The target is the large polyvalent protein associated domain-containing protein from Flavonifractor.

Target sequence: MTRLFYEKMLTDRFPNLQWVRVCTSAPYTVTVYACDANLDLDESTISQIQRFLSEMGMASCIHKVKHYFELQNDEVFPIGQIPDRVKSVALKGAVSYTGIQAALNAAFPPIDPERIEVDKSVVTFHLRKEEYWTPYQRRFAELMLTEILPVGSTAKVDTGVSTS

Starting binder: SREKVRKVLRILAYFFKKKGLSPLYEIAKDLKDNGASQDRVLRILKLILEKIESGSLPPKYQDKDVISILKVAIEILS

Folding the sequences together gives this model.
């Protein structure tokens, strides 16, 4: 299940929540930031969200629930615009580690990695050596590729060893 | 008017972004993008100001410029 799928599950189950952000806050750790239309998040709602995620969320992940305004204290920044193709892939269903190749092909057709390496919560996309990427392009790609991974995981892009 | 509400929200979103107050930026942007009514916007701004002035929000929200711009925005939309 992706970050966007988690946000959709939460807004569907808890329609009173007005602002919701899901974040991979550490390896296999998912923090939900939420509040209602009154800018409130009471303890009853926190407990209900926690129970819902323990039952319907990824069993491999630890789930935390905080008020939406705690995004500032935890230094979680806006992700920016996510391309519609990436959103469509992220929302169509549960994305798993075994489904990463299919998700990659659907969301990022031009990206054809030499191999995909899964090491615990880190998924590395080893690109062919002919591809040159600036550090900015690499970081942006890592952020977008993370959107098609299960929550609790992060993407890395490896363009090969630079010898220059 | 609806144009006045959108203009106020655009100014607030820019201000909150420059202050690095990401949740307030996201709220202002969402209200603007979804065409929220003047009454709804006014209610949310008053709630934010109330929470800041009561001290119920973390210290990073306790900013006299934030309080001032919220009060001006509320006055404009009242």

Binding was never measured here, and every structure and outcome is a computed prediction.

## Candidate 1

What do the binder's loop mutations Gly20→Asp and Leu21→Gln do together with Ile27→Tyr and Asp30→Asn in helix 2?

The candidate scores far below its parent, the starting design, which is kept. In the parent, Gly20 and Leu21 meet target Gln72, while Ile27 and Asp30 share target Trp19. The mutant cannot be placed reliably, and no single mutation can be blamed.

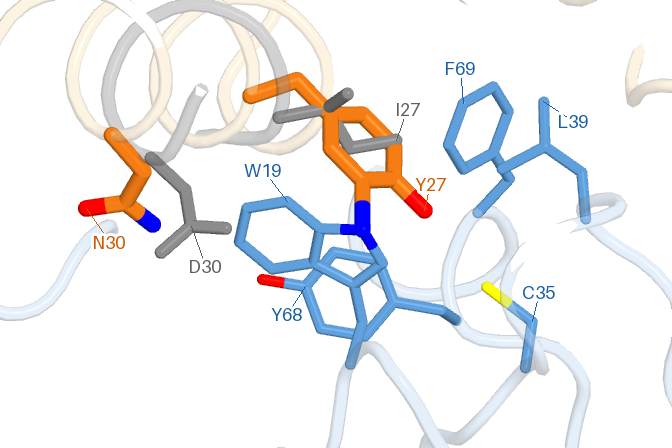
Ile27→Tyr and Asp30→Asn near target Trp19, Tyr68 and Phe69, with old side chains gray, new ones orange and target residues blue. These views use one predicted model apiece and draw its polar contacts as dashes; the text follows the consensus of the predictions, so the two can differ.

## Candidate 2

How does Asp30→Ser, in helix 2, fare alone?

It is predicted to be harmful and is dropped. Aspartate rests against target Trp19 and hydrogen-bonds to it, whereas serine hardly reaches the ring, probably because it is too short. Binder Glu26 also loses its salt bridge to target Arg21.

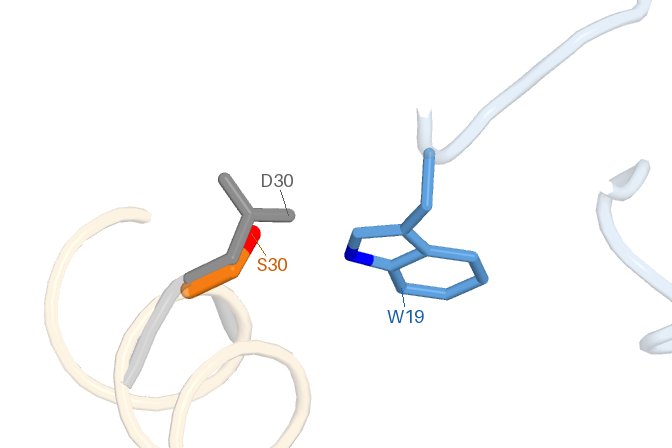
Asp30→Ser beside target Trp19.

## Candidate 3

What about Ile27→Ser, one helical turn earlier?

This candidate scores below the parent, so Ile27 stays. Isoleucine lies against the target's aromatic Trp19, Tyr68 and Phe69, and serine keeps only Trp19. A small polar group probably covers these rings poorly, and a new contact between binder Leu47 and target Leu39 does not compensate.

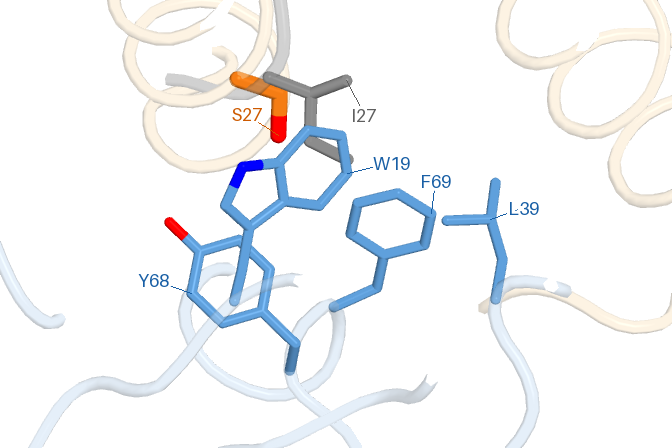
Ile27→Ser among target Trp19, Leu39, Tyr68 and Phe69.

## Candidate 4

What follows from Pro23→Tyr and Leu31→Gln in helix 2, plus the loop mutations Lys60→Asn and Tyr61→Leu?

The set is predicted to be strongly deleterious and is discarded. In the parent, Pro23 nestles among target Tyr68, Phe69, Leu71 and Gln72, and Leu31 grazes Trp19. Lys60 and Tyr61 touch target Gln72, with Tyr61 also engaging Phe69. Tyrosine may be too bulky at position 23, but no dependable arrangement emerges to explain the result.

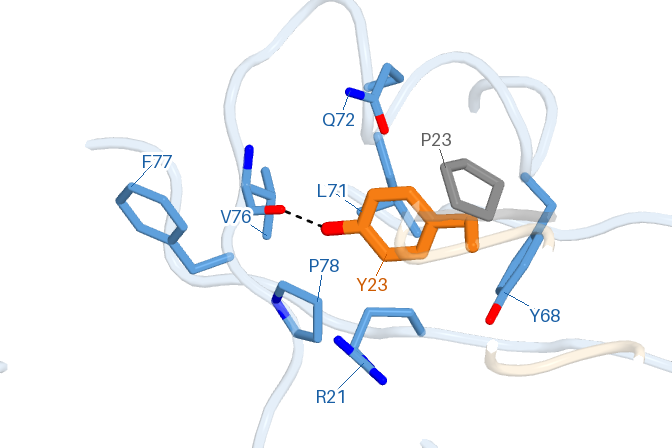
Pro23→Tyr near target Tyr68, Leu71, Gln72 and Pro78.

## Candidate 5

What happens when Ile27→Asp puts a charge on helix 2?

The candidate scores far below the parent and is set aside. Its position on the target is uncertain. Burying a carboxylate against the aromatic rings that isoleucine covers is likely costly, which would explain why aspartate does worse than uncharged serine.

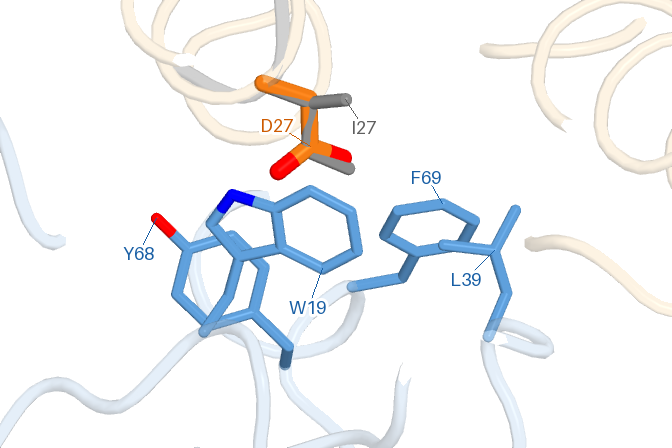
Ile27→Asp laid onto the parent's pose, near target Trp19, Tyr68 and Phe69.

## Candidate 6

How does Pro23→Glu, near the start of helix 2, compare with the parent?

It is predicted to be very harmful, so proline remains. No trustworthy complex is modelled with glutamate. The site formed by target Tyr68, Phe69, Leu71 and Gln72 seems to suit a compact nonpolar ring better than a flexible, charged chain.

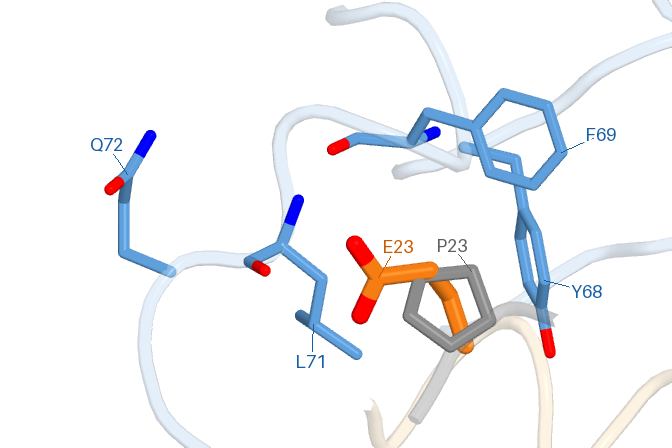
Pro23→Glu among target Tyr68, Phe69, Leu71 and Gln72.

## Candidate 7

What is the effect of pairing Leu21→Asn, in a loop, with Lys51→Glu in helix 3?

The pair scores far below the parent, and neither mutation is kept. Leu21 originally touches target Gln72, while Lys51 lies along target Leu39 and forms a salt bridge with Asp40. Glutamate could repel Asp40, although the mutant has no reliable placement and the charge reversal is not tested alone.

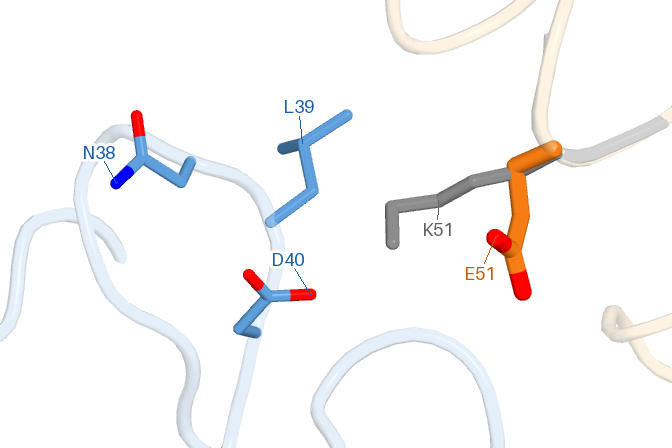
Lys51→Glu laid onto the parent's pose, beside target Asn38, Leu39 and Asp40.

## Candidate 8

How does the binder respond to Ser22→Val in helix 2, Arg43→Glu and Leu47→Ile in helix 3, and Leu57→Phe in the following loop?

The combination is predicted to be beneficial and becomes the parent. Ile47 keeps the contact with target Asn38 and Phe57 the one with Phe69, and both now reach target Leu39, as does binder Ile44. Val22, like serine, touches target Pro78 and makes a backbone hydrogen bond to Gln72.

Position 43 loses its hydrogen bond to target Asn38, while binder Arg40 gains one to the backbone of target Ala37. Fuller nonpolar coverage of Leu39 may explain the gain, but no mutation can be credited individually.

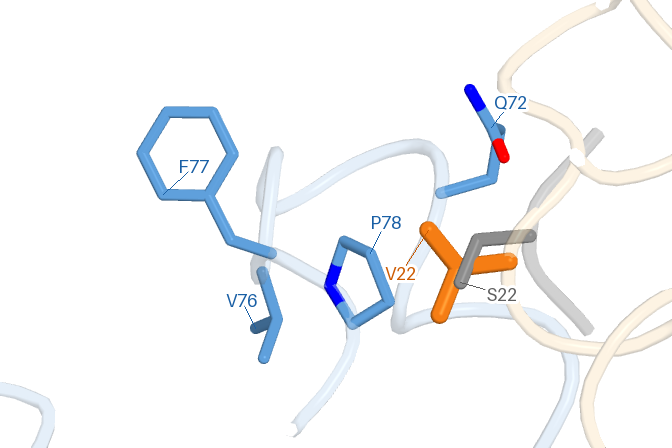
Ser22→Val near target Gln72 and Pro78.

## Candidate 9

Where do Pro23→His in helix 2, Ile47→Val and Ile48→Thr in helix 3, and the loop mutation Lys60→Ser leave the design?

It scores far below the parent, which stands. The parent's two isoleucines cover target Leu39 and its Lys60 meets Gln72, but the mutant's contacts cannot be assigned with confidence. Losing Pro23 is a plausible cause, since glutamate alone at that position is also predicted to be very harmful.

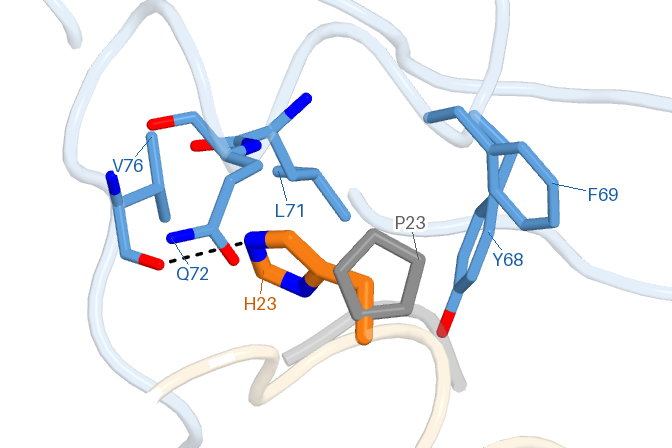
Pro23→His among target Tyr68, Phe69, Leu71 and Gln72.

## Candidate 10

What does Pro58→Asn do in the loop after helix 3?

It scores above the parent and is carried forward. Proline only brushes target Asn73, whereas asparagine hydrogen-bonds to it and leans against Gln72. An amide probably suits these polar neighbors better. Elsewhere, binder Leu21 and Phe57 gain contacts with target Gln72 and His67 respectively, while Ile27 loses target Phe69 and Lys60 eases away from Gln72.

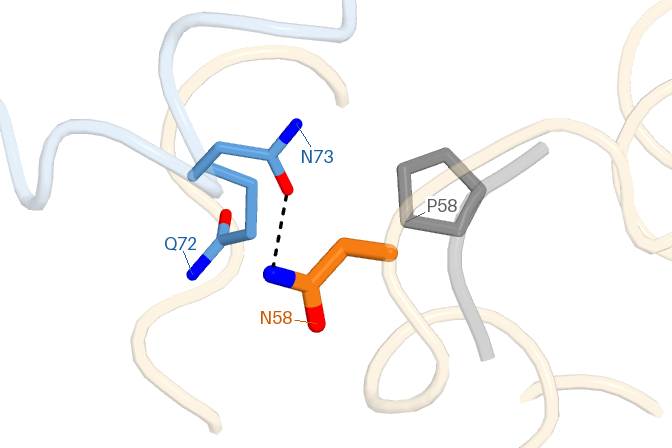
Pro58→Asn beside target Gln72 and Asn73.

## Candidate 11

What comes of Val22→Pro at the start of helix 2?

The mutation is predicted to be neutral, and the parent keeps valine. Proline still touches target Pro78 but, having no amide hydrogen, loses the backbone hydrogen bond to Gln72. That bond may matter little, or closer contact between binder Asn58 and target Asn73 may offset it.

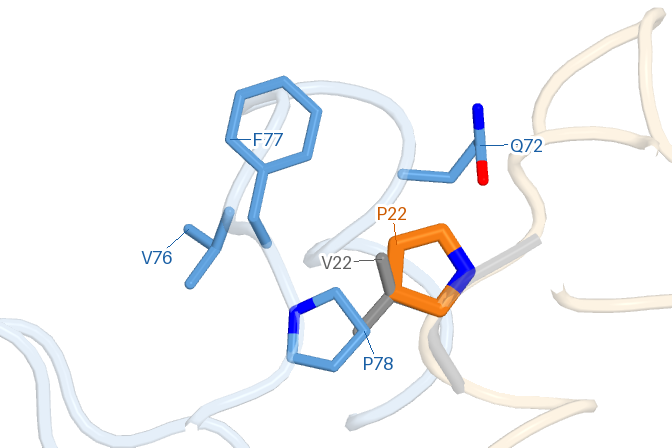
Val22→Pro near target Gln72 and Pro78.

## Candidate 12

How do Glu26→Leu in helix 2 and the loop mutation Tyr61→Phe fare together?

They are predicted to be helpful, and both enter the parent. Glu26 by now only skims the target, including its former partner Arg21, whereas leucine settles against target Tyr68. Phe61 gives up tyrosine's hydrogen bond to the backbone of target Phe69 but still lies against Phe69 and Gln72. Leucine's nonpolar contact may supply the gain, though neither mutation is isolated.

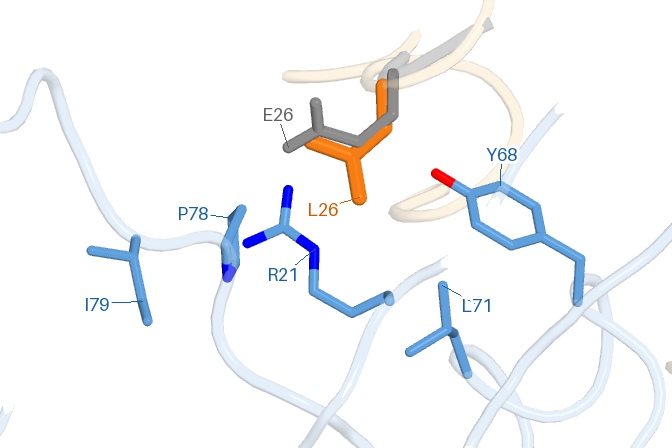
Glu26→Leu near target Arg21, Tyr68 and Pro78.

## Candidate 13

What results from Leu24→Gln and Leu26→Met in helix 2, with Asn58→Ser and Phe61→Val in the loop after helix 3?

The candidate scores below the parent and is not adopted. The binder shifts: Met26 reaches target Trp19 and Phe69 as well as Tyr68, Ser58 hydrogen-bonds to target Glu70 instead of Asn73, and Val61 trades target Gln72 for Glu70. Meanwhile, binder positions 22, 23 and 24 lose target Pro78, Tyr68 and Phe69 respectively. These lost nonpolar contacts may outweigh the new ones.

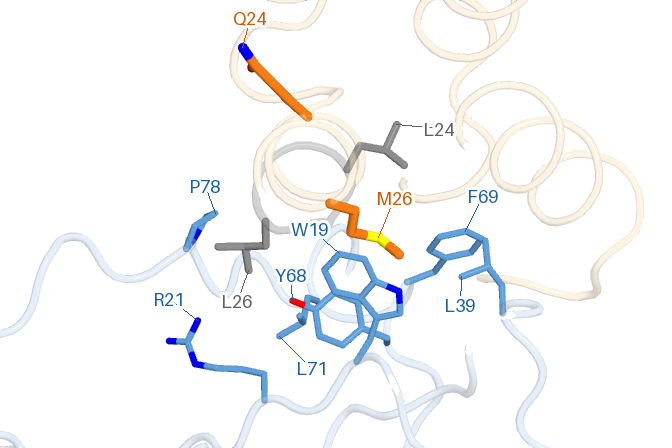
Leu26→Met and Leu24→Gln near target Trp19, Tyr68 and Phe69.

## Candidate 14

What happens with Ile47→Val in helix 3 and Phe57→Tyr in the next loop?

The pair scores about level with the parent, which is retained. Valine preserves the contacts with target Asn38 and Leu39, and tyrosine those with His67 and Phe69. Both positions appear to accept a close chemical relative.

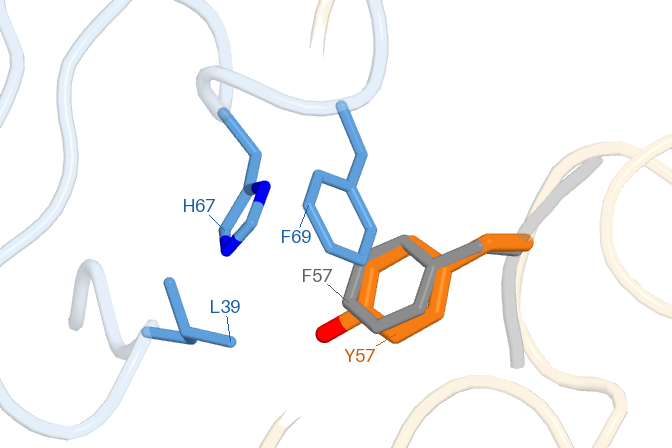
Phe57→Tyr near target Leu39, His67 and Phe69.

## Candidate 15

What is the effect of Ile48→Thr in helix 3 with the loop mutation Lys60→Ala?

Together they are predicted to be harmless, but offer no gain and are not kept. Threonine loosens the contact with target Leu39, and alanine removes lysine's glancing touch on Gln72. Neither contact seems essential in this parent.

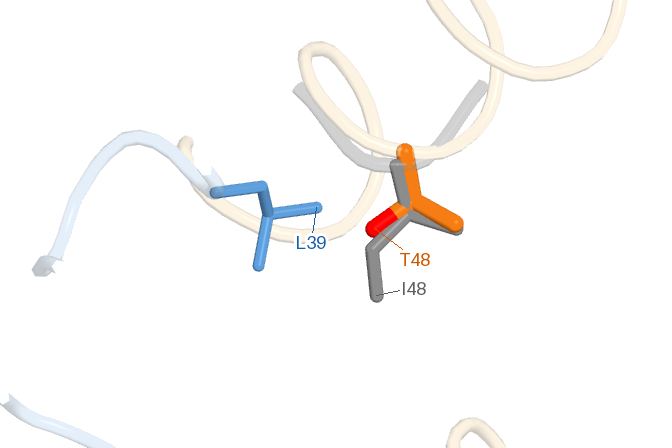
Ile48→Thr beside target Leu39.

## What the target wants

The best design is candidate 12, which scores far above the start and carries Ser22→Val, Glu26→Leu, Arg43→Glu, Leu47→Ile, Leu57→Phe, Pro58→Asn and Tyr61→Phe.

Final binder: SREKVRKVLRILAYFFKKKGLVPLYLIAKDLKDNGASQDRVLEILKIILEKIESGSFNPKFQDKDVISILKVAIEILS

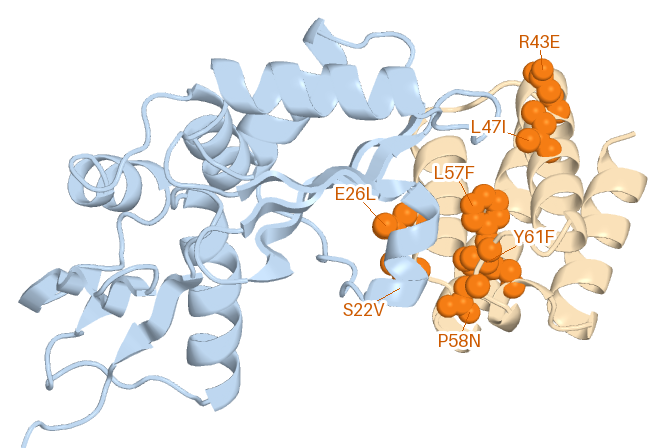
The final complex, with the target pale blue, the binder pale orange and side chains that differ from the start as orange spheres.

The predictions favor a nonpolar face on binder helix 2 against target Trp19, Tyr68 and Phe69, edged by hydrogen bonds. Single mutations give the clearest support to compact Pro23, hydrophobic Ile27, Asp30 bonding to target Trp19, and the loop's Asn58 bonding to target Asn73.

With less certainty, combined mutations favor leucines at binder positions 24 and 26, a branched nonpolar residue at 47 against target Leu39, aromatic rings at 57 and 61 against target Phe69, and Lys51 opposite target Asp40. Binder positions 22, 48 and 60 appear more tolerant.

The predictions argue against replacing Pro23, putting a small polar or acidic residue at 27, or shortening Asp30 to serine, and more tentatively against reversing the charge at 51.